# Tuning a minibinder against a YbjN domain protein

The target is a YbjN domain-containing protein from Rhodobacterales, and the binder is a 64-residue miniprotein.

Target sequence: MRFTTTLAGAALATTLGGAAMAENVLASDPQTFVNFFFEEGIPAQLTADAVGDPLIEFRDGDETRALFFYDCTDNTDCLSVQFYVGYKIDGSVSLEQLNEWNSGERRFTRAYAADDGALRMEMDVATSLDGISFRDFSDLMSLWLDRIDEFEEFIGW

Starting binder: HYTKQELFEAYAEYEGLDASEYSYEMLGAGWDAETDEYTLEIHVAPNDPDDTSPVDVTIDYKQP

Here is the predicted structure of the unmutated complex.
């Protein structure tokens, strides 16, 4: 371990009197999601997508998963995030099969075929300006990871 | 995986501080996928408001 110490900015107060509040994730502050993943014991890295919007890559076993940021202004002040997976398979999935996924008991996710035939599954989470708690986001992430396993089985991945 | 409490206690030991006399707040965390190196940033202040010189500490580490 290495320790680098600096004086906290001159006369900096440590808290505003509410430091014991539950922590929230905010799409307007992508670092809050990195902090969330740290608390979950999940390696995560903040980077940028092809258009410069924030992107978080996080580890799920041997897989790297993506959390995209949306409703951004000039690549910042985003209001929502999206969990995303994409698959290229050797067969095809009909619109009827995708409708079975979307209309079934698998709430919170949507699945579709892209123009290039890739299969996509997405889960959008709005945080707006107030955010959502780490506890609520943990439940959403757990559901998302379960949906990945279910969708991979559903498409024969 | 190290917790923030364990990392704060490691800092206190390194500095020869009594960890029970200080509080900390997480400022940020990071992981570099290429190097597999982790960073925790904390704000450390004495519990006694008459003590001075709160500090920001960057802890660079690897998981065991």
């Amino acid at each position: 371990m290495r320790f680098t110490t600096t004086l906290a900015g001159a006369a900096l107060a440590t808290t505003l009197g509410g430091a014991a509040m539950a922590e929230n994730v905010l799409a307007s502050d992508p670092q809050t999601f990195v902090n969330f993943f740290f608390e979950e014991g999940i390696p995560a890295q903040l980077t940028a997508d092809a258009v410069g919007d924030p992107l978080i890559e996080f580890r799920d076993g041997d897989e790297t998963r993506a959390l995209f940021f949306y409703d951004c202004t000039d690549n910042t002040d985003c209001l929502s995030v999206q969990f995303y997976v994409g698959y290229k398979i050797d067969g095809s999935v009909s619109l009827e099969q995708l409708n079975e996924w979307n209309s079934g008991e698998r709430r919170f996710t949507r699945a579709y075929a892209a123009d290039d035939g890739a299969l996509r599954m997405e889960m959008d989470v709005a945080t707006s300006l107030d955010g959502i708690s780490f506890r609520d986001f943990s439940d959403l992430m757990s559901l998302w990871l379960d949906r990945i396993d279910e969708f991979e089985e559903f498409i024969g991945w | 995986h190290y917790t923030k409490q364990e990392l704060f206690e490691a800092y206190a030991e390194y500095e020869g501080l009594d960890a029970s006399e200080y509080s900390y707040e997480m400022l940020g965390a990071g992981w570099d996928a290429e190097t597999d190196e982790y960073t925790l940033e904390i704000h450390v202040a004495p519990n006694d408001p008459d003590d001075t010189s709160p500090v920001d500490v960057t802890i660079d580490y690897k998981q065991p």

The binder's third strand pairs with the target's N-terminal strand, making backbone hydrogen bonds to target Arg2, Thr4 and Thr6. The binder's helix lies over target Met1 and Phe3. Binder Leu7, Met26, Ala29 and Leu40 gather around Phe38 on a target helix, while binder Trp31 reaches target Pro43, Ala44 and Arg59.

Every structure and every shift in binding here is computed, and none has been checked by experiment.

## Mutant 1: A33T/L40I/A45L/D56H

Binder Leu40 rests on target Phe38, and binder Asp56 pairs with target Thr6. Binder Ala33 grazes target Gln45, while binder Ala45 has no lasting contact.

These swaps are predicted to produce much weaker binding. The complex cannot be modelled reliably, so no single swap can be blamed.

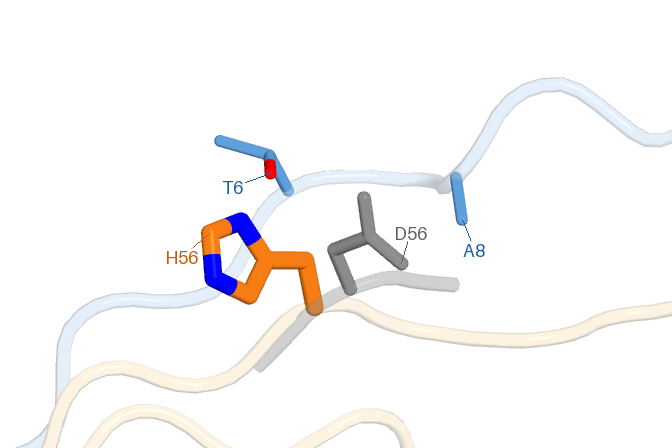
D56H near target Thr6 and Ala8, with the old side chain gray, the new one orange and target residues blue. These views use one predicted model apiece and draw its polar contacts as dashes; some don't hold up in repeat predictions, and the text doesn't count them.

## Mutant 2: L7K/E25G/E37Q/D56I

Binder Leu7 bridges target Met1 and Phe38, and binder Asp56 sits in the paired strand. Binder Glu25 and Glu37 only brush target Thr15 and Arg2, respectively.

Adding this set is expected to make binding far weaker. No dependable pose emerges. A charged lysine between two greasy side chains is a plausible culprit, though it is not tested alone.

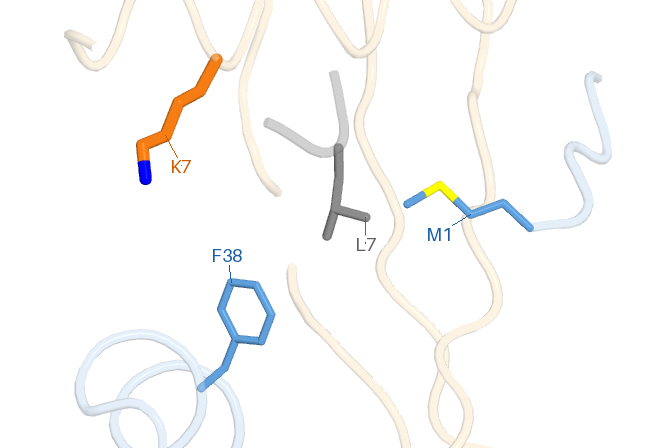
L7K overlaid on the earlier pose, with target Met1 and Phe38.

## Mutant 3: E15Q

Glu15, on the binder's helix, just reaches target Thr5.

Predicted binding stays about level, so the starting design stands. Glutamine makes the same glancing contact, suggesting that the charge matters little here.

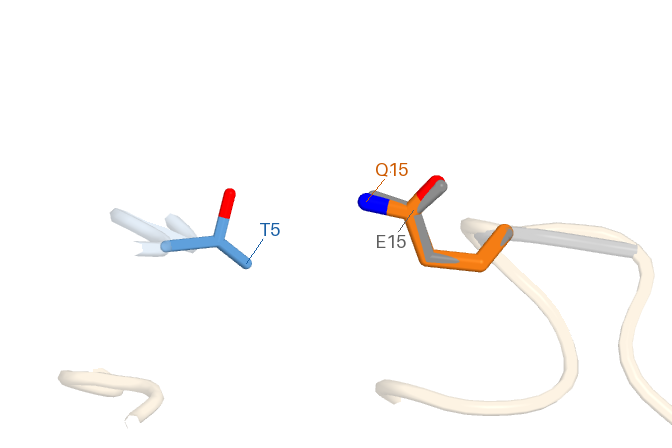
E15Q beside target Thr5.

## Mutant 4: Y38W

Tyr38, on the binder's second strand, hardly meets target Pro43.

The Y38W variant is predicted to bind more tightly and becomes the best design so far. Tryptophan lies against target Phe38, Gly41, Ile42 and Pro43. Its larger ring probably covers a mostly nonpolar patch that tyrosine leaves open.

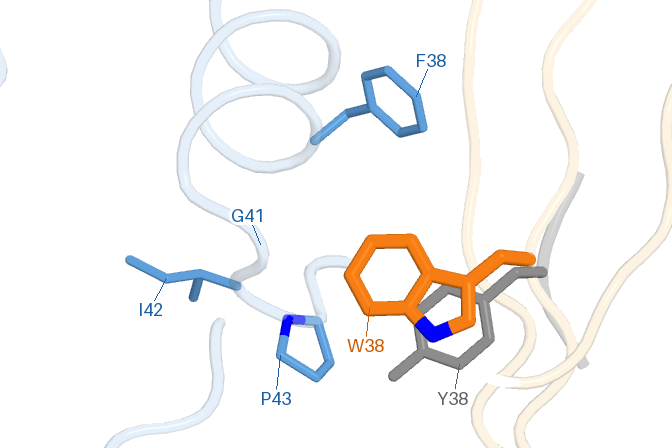
Y38W with target Phe38, Gly41, Ile42 and Pro43.

## Mutant 5: L7A

This swap shortens binder Leu7, the helix residue spanning target Met1 and Phe38.

L7A is predicted to be very detrimental to binding. Alanine only skims target Met1 and Phe3, and neither it nor binder Lys4 packs against target Phe38. The leucine apparently fills a hydrophobic gap that a methyl group cannot.

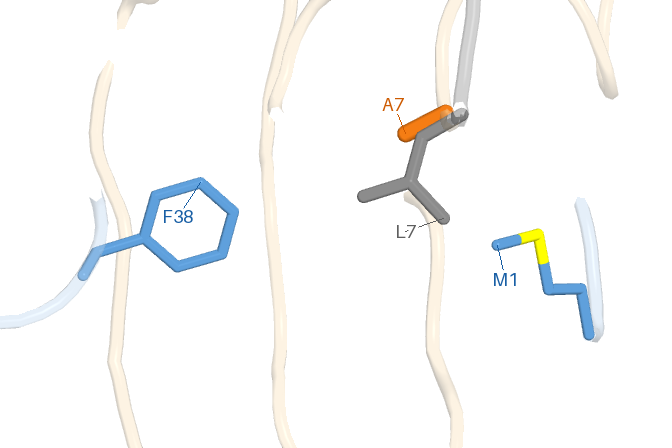
L7A with target Met1 and Phe38.

## Mutant 6: E25A/A29Q/D56N/P64R

Binder Ala29 nestles against target Phe38, and its backbone hydrogen-bonds to target Gln31 and Asn35. Binder Glu25 touches target Leu16, binder Asp56 pairs with target Thr6, and binder Pro64 has no regular partner.

This mutant shows sharply reduced binding in the model, with no trustworthy pose. Glutamine may be too big for the close approach at position 29, but the other swaps could also be responsible.

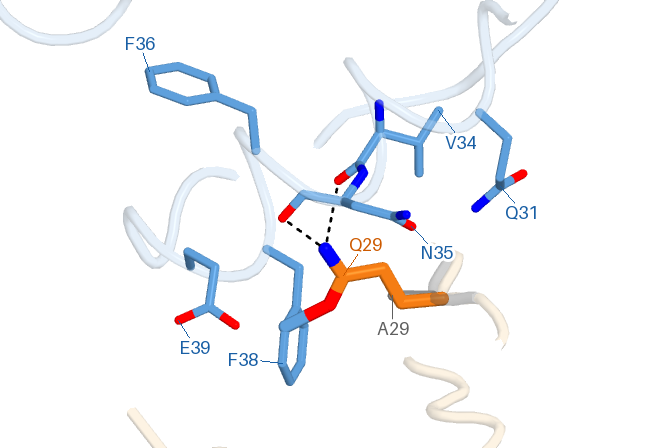
A29Q with target Gln31, Val34, Asn35, Phe36, Phe38 and Glu39.

## Mutant 7: A10E

Ala10, in the binder's helix, leans on target Met1.

A10E leaves predicted binding essentially unaltered and is not kept. Glutamate still touches target Met1, perhaps through its methylenes with the charge facing water. Elsewhere, binder Val55 loses target Leu7.

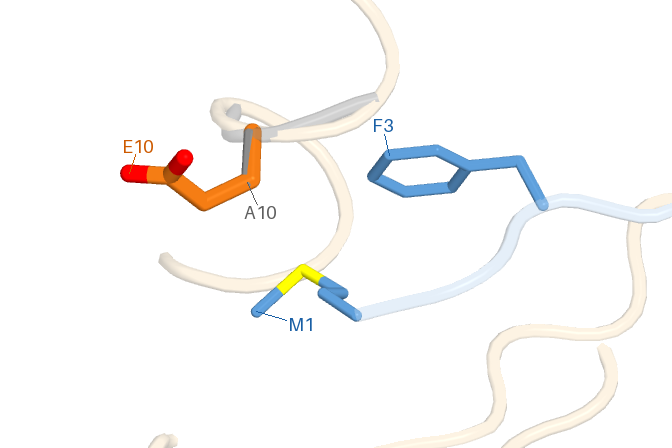
A10E with target Met1 and Phe3.

## Mutant 8: K4I

Binder Lys4 forms salt bridges with target Glu23 and Glu39, and lies along target Phe38 and Glu39.

Adding K4I is expected to weaken binding. Isoleucine keeps the packing but cannot make salt bridges, and binder Leu7 slips off target Phe38. Despite some new contacts elsewhere, this acidic spot seems to prefer a positive charge.

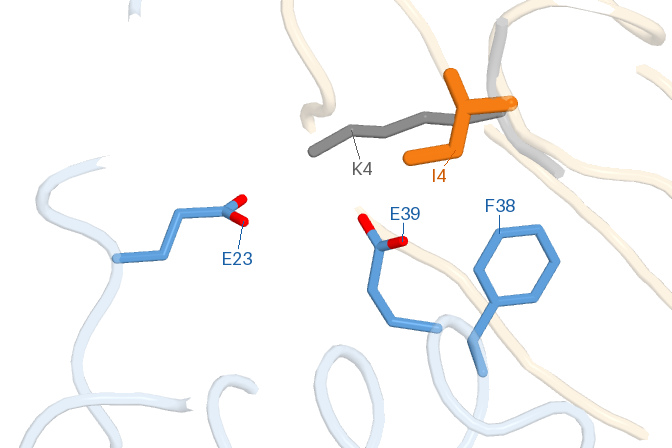
K4I with target Glu23, Phe38 and Glu39.

## Mutant 9: L7R/E15S/W31P

Binder Leu7 sits on target Met1 and Phe38, and binder Glu15 grazes target Thr5. Binder Trp31 covers target Pro43, Ala44 and Arg59.

Predicted binding drops steeply, and the binder's placement becomes uncertain. Arginine brings charge into a hydrophobic cluster, while proline removes a large ring and a strand's backbone NH. Either could be enough.

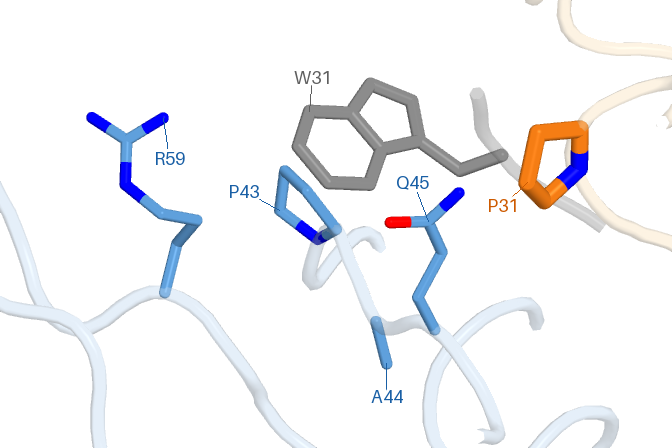
W31P overlaid on the earlier pose, with target Pro43, Ala44, Gln45 and Arg59.

## Mutant 10: A10E/M26Y/L40V/P54A

Binder Ala10 touches target Met1, binder Met26 lies on target Asn35 and Phe38, and binder Leu40 also meets that Phe38. Binder Pro54 packs against target Ala8 and shares a backbone hydrogen bond with it.

This variant is predicted to bind more tightly than the best design so far, and all four swaps join Y38W. Binder Tyr26 keeps methionine's packing and adds a hydrogen bond to target Asn35, although binder Ala29 loses its own bond there. Binder Glu10 and Val40 keep their partners, and binder Ala54 keeps the backbone bond. A10E alone looks neutral, so the gain probably comes from somewhere among the other three.

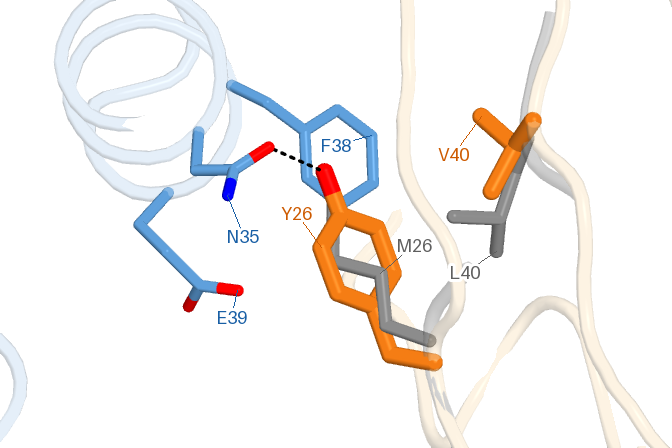
M26Y and L40V with target Asn35, Phe38 and Glu39.

## Mutant 11: E10D/G28S/V57L

Binder Glu10 rests on target Met1, and binder Gly28 skims target Gln31 and Asn35. Val57, in the binder's pairing strand, contacts target Phe3 and Thr5.

The trio is expected to harm binding badly. The shorter aspartate scarcely reaches target Met1, serine adds no firm contact, and leucine loses target Thr5. Binder Tyr26 also leaves target Phe38. Looser packing at several spots may explain the drop.

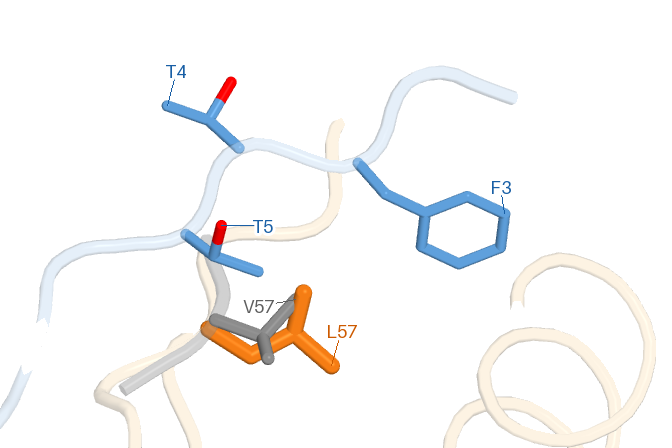
V57L with target Phe3, Thr4 and Thr5.

## Mutant 12: Y26F/V40L/A54D

Binder Tyr26 hydrogen-bonds to target Asn35 and, like binder Val40, touches target Phe38. Binder Ala54 holds the backbone bond to target Ala8.

Modelled binding is greatly reduced. Binder Phe26 keeps only its packing on target Asn35, and binder Leu7 loses target Phe38, though binder Leu40 still meets it. Binder Asp54 loses the backbone bond, and its neighbor Val55 lets go of target Thr6 and Leu7. The end of the strand pairing may be fraying.

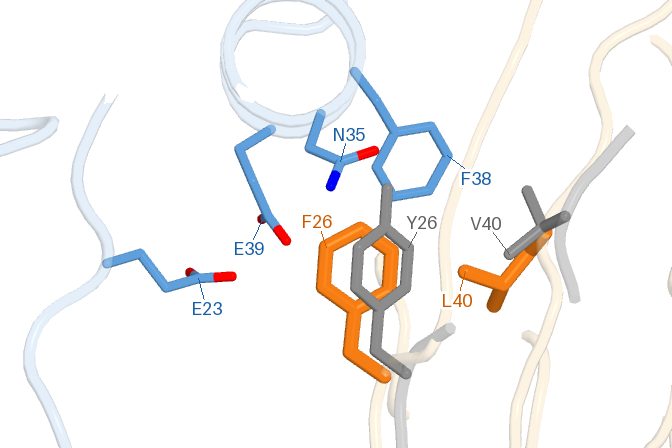
Y26F and V40L with target Glu23, Asn35, Phe38 and Glu39.

## Mutant 13: Y26F/D56E/Q63H

Again, binder Tyr26 starts with its hydrogen bond to target Asn35. Binder Asp56 pairs with target Thr6, and binder Gln63 touches target Pro43.

This combination is predicted to produce tighter binding, and all three swaps carry forward. Binder Phe26 now packs on both target Asn35 and Phe38, while binder Glu56 and His63 preserve the earlier contacts. Binder Ala29 regains its bond to target Asn35, and binder Trp38 picks up target Ile42.

No swap can be credited alone. Still, the tyrosine hydroxyl looks dispensable, which points to V40L, A54D or their combination with Y26F as the trouble in mutant 12.

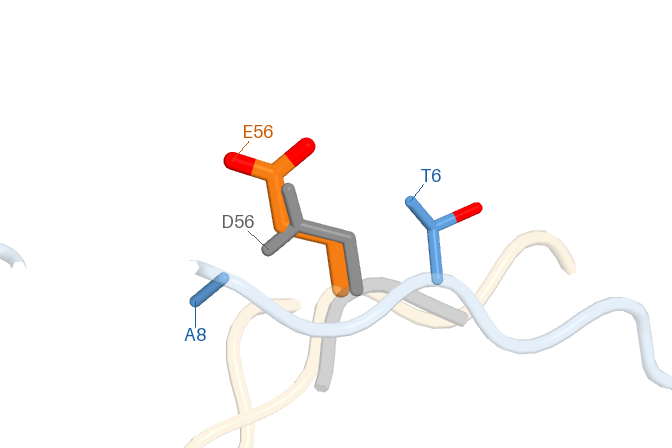
D56E with target Thr6 and Ala8.

## Mutant 14: Y2F/Y11A/E15D

Binder Tyr2 lies on target Met1, binder Tyr11 lies on target Phe3, and binder Glu15 grazes target Thr5.

Adding these swaps is expected to weaken binding. Phenylalanine and alanine keep the same partners, and aspartate even gains a hydrogen bond to target Thr5. Losing the large ring beside target Phe3 may outweigh that gain, though the contacts do not settle it.

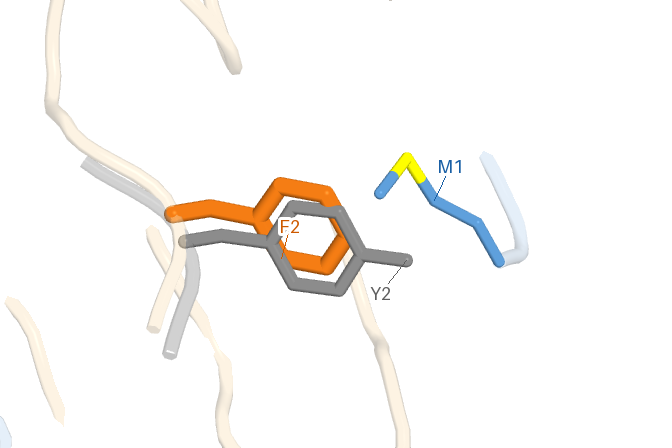
Y2F beside target Met1.

## Mutant 15: E10L/A33K/V40Q/V57Y

Binder Glu10, Val40 and Val57 meet target Met1, Phe38 and Phe3, respectively. Binder Ala33 just brushes target Gln45.

Predicted binding falls a long way, leaving no credible pose. A polar glutamine against target Phe38 and a bulky tyrosine in the paired strand are both suspects.

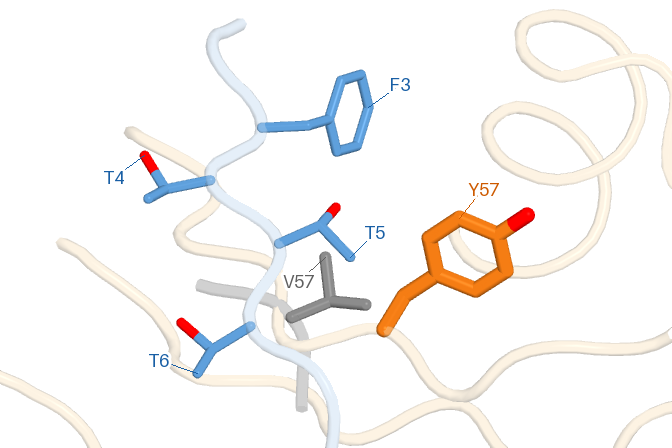
V57Y overlaid on the earlier pose, with target Phe3, Thr4, Thr5 and Thr6.

## Mutant 16: K4I/W38E/V55F

Binder Lys4 makes salt bridges to target Glu23 and Glu39, and binder Trp38 covers target Phe38, Ile42 and Pro43. Binder Val55 sits on target Thr6 and Leu7.

This variant is predicted to bind far less tightly than the best design so far. The salt bridges vanish, glutamate retains only target Pro43, and phenylalanine shifts to target Thr5 and Leu7. Binder Trp31 gains contacts, but binder Ala29 loses both hydrogen bonds. The result fits the earlier single swaps at positions 4 and 38.

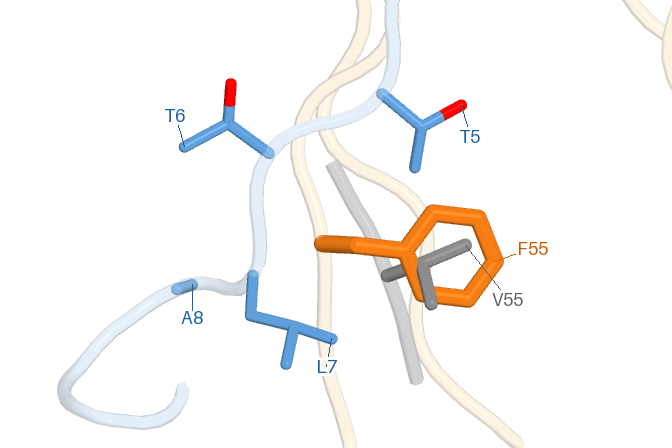
V55F with target Thr5, Thr6, Leu7 and Ala8.

## Mutant 17: I59T

Ile59, in the binder's pairing strand, packs against target Met1 and Phe3.

I59T is expected to be strongly detrimental to binding. Threonine touches the same residues, so the contacts alone do not explain it. Presumably a smaller side chain carrying a hydroxyl suits this greasy site poorly.

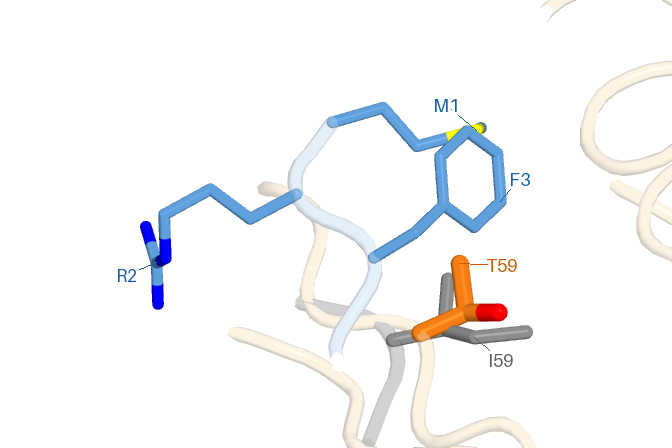
I59T with target Met1, Arg2 and Phe3.

## What the target wants

The overall best is mutant 13, which carries A10E/M26F/Y38W/L40V/P54A/D56E/Q63H relative to the start. It has a confidently modelled interface and is predicted to bind much more tightly than the starting design.

Final binder: HYTKQELFEEYAEYEGLDASEYSYEFLGAGWDAETDEWTVEIHVAPNDPDDTSAVEVTIDYKHP

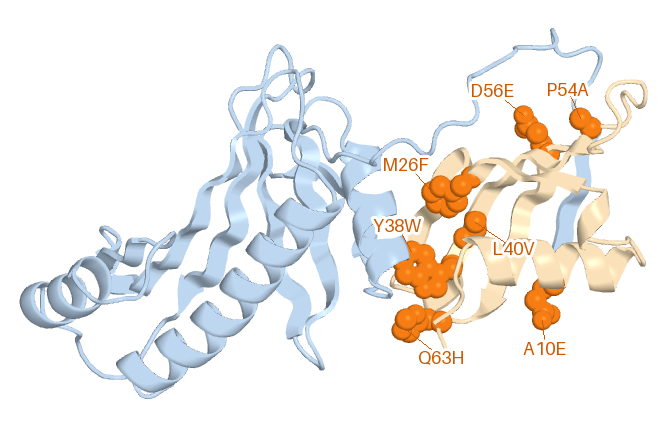
The final complex, with the target pale blue, the binder pale orange and the changed side chains as orange spheres.

The predictions favor a binder that pairs its backbone along target Arg2 to Ala8 and covers target Met1, Phe3 and Phe38 with nonpolar side chains. Single swaps give the clearest guidance: leucine at binder position 7, isoleucine at 59, tryptophan at 38 over target Phe38 to Pro43, and lysine at 4 facing target Glu23 and Glu39.

Combined swaps more tentatively support aromatics at binder positions 11, 26 and 31, alanine at 29 and 54, and valine at 40, 55 and 57. Positions 10 and 15 tolerate some change. The main things to avoid are shrinking the hydrophobic anchors or making them polar, removing the charge at position 4, and probably crowding or fraying the paired strand.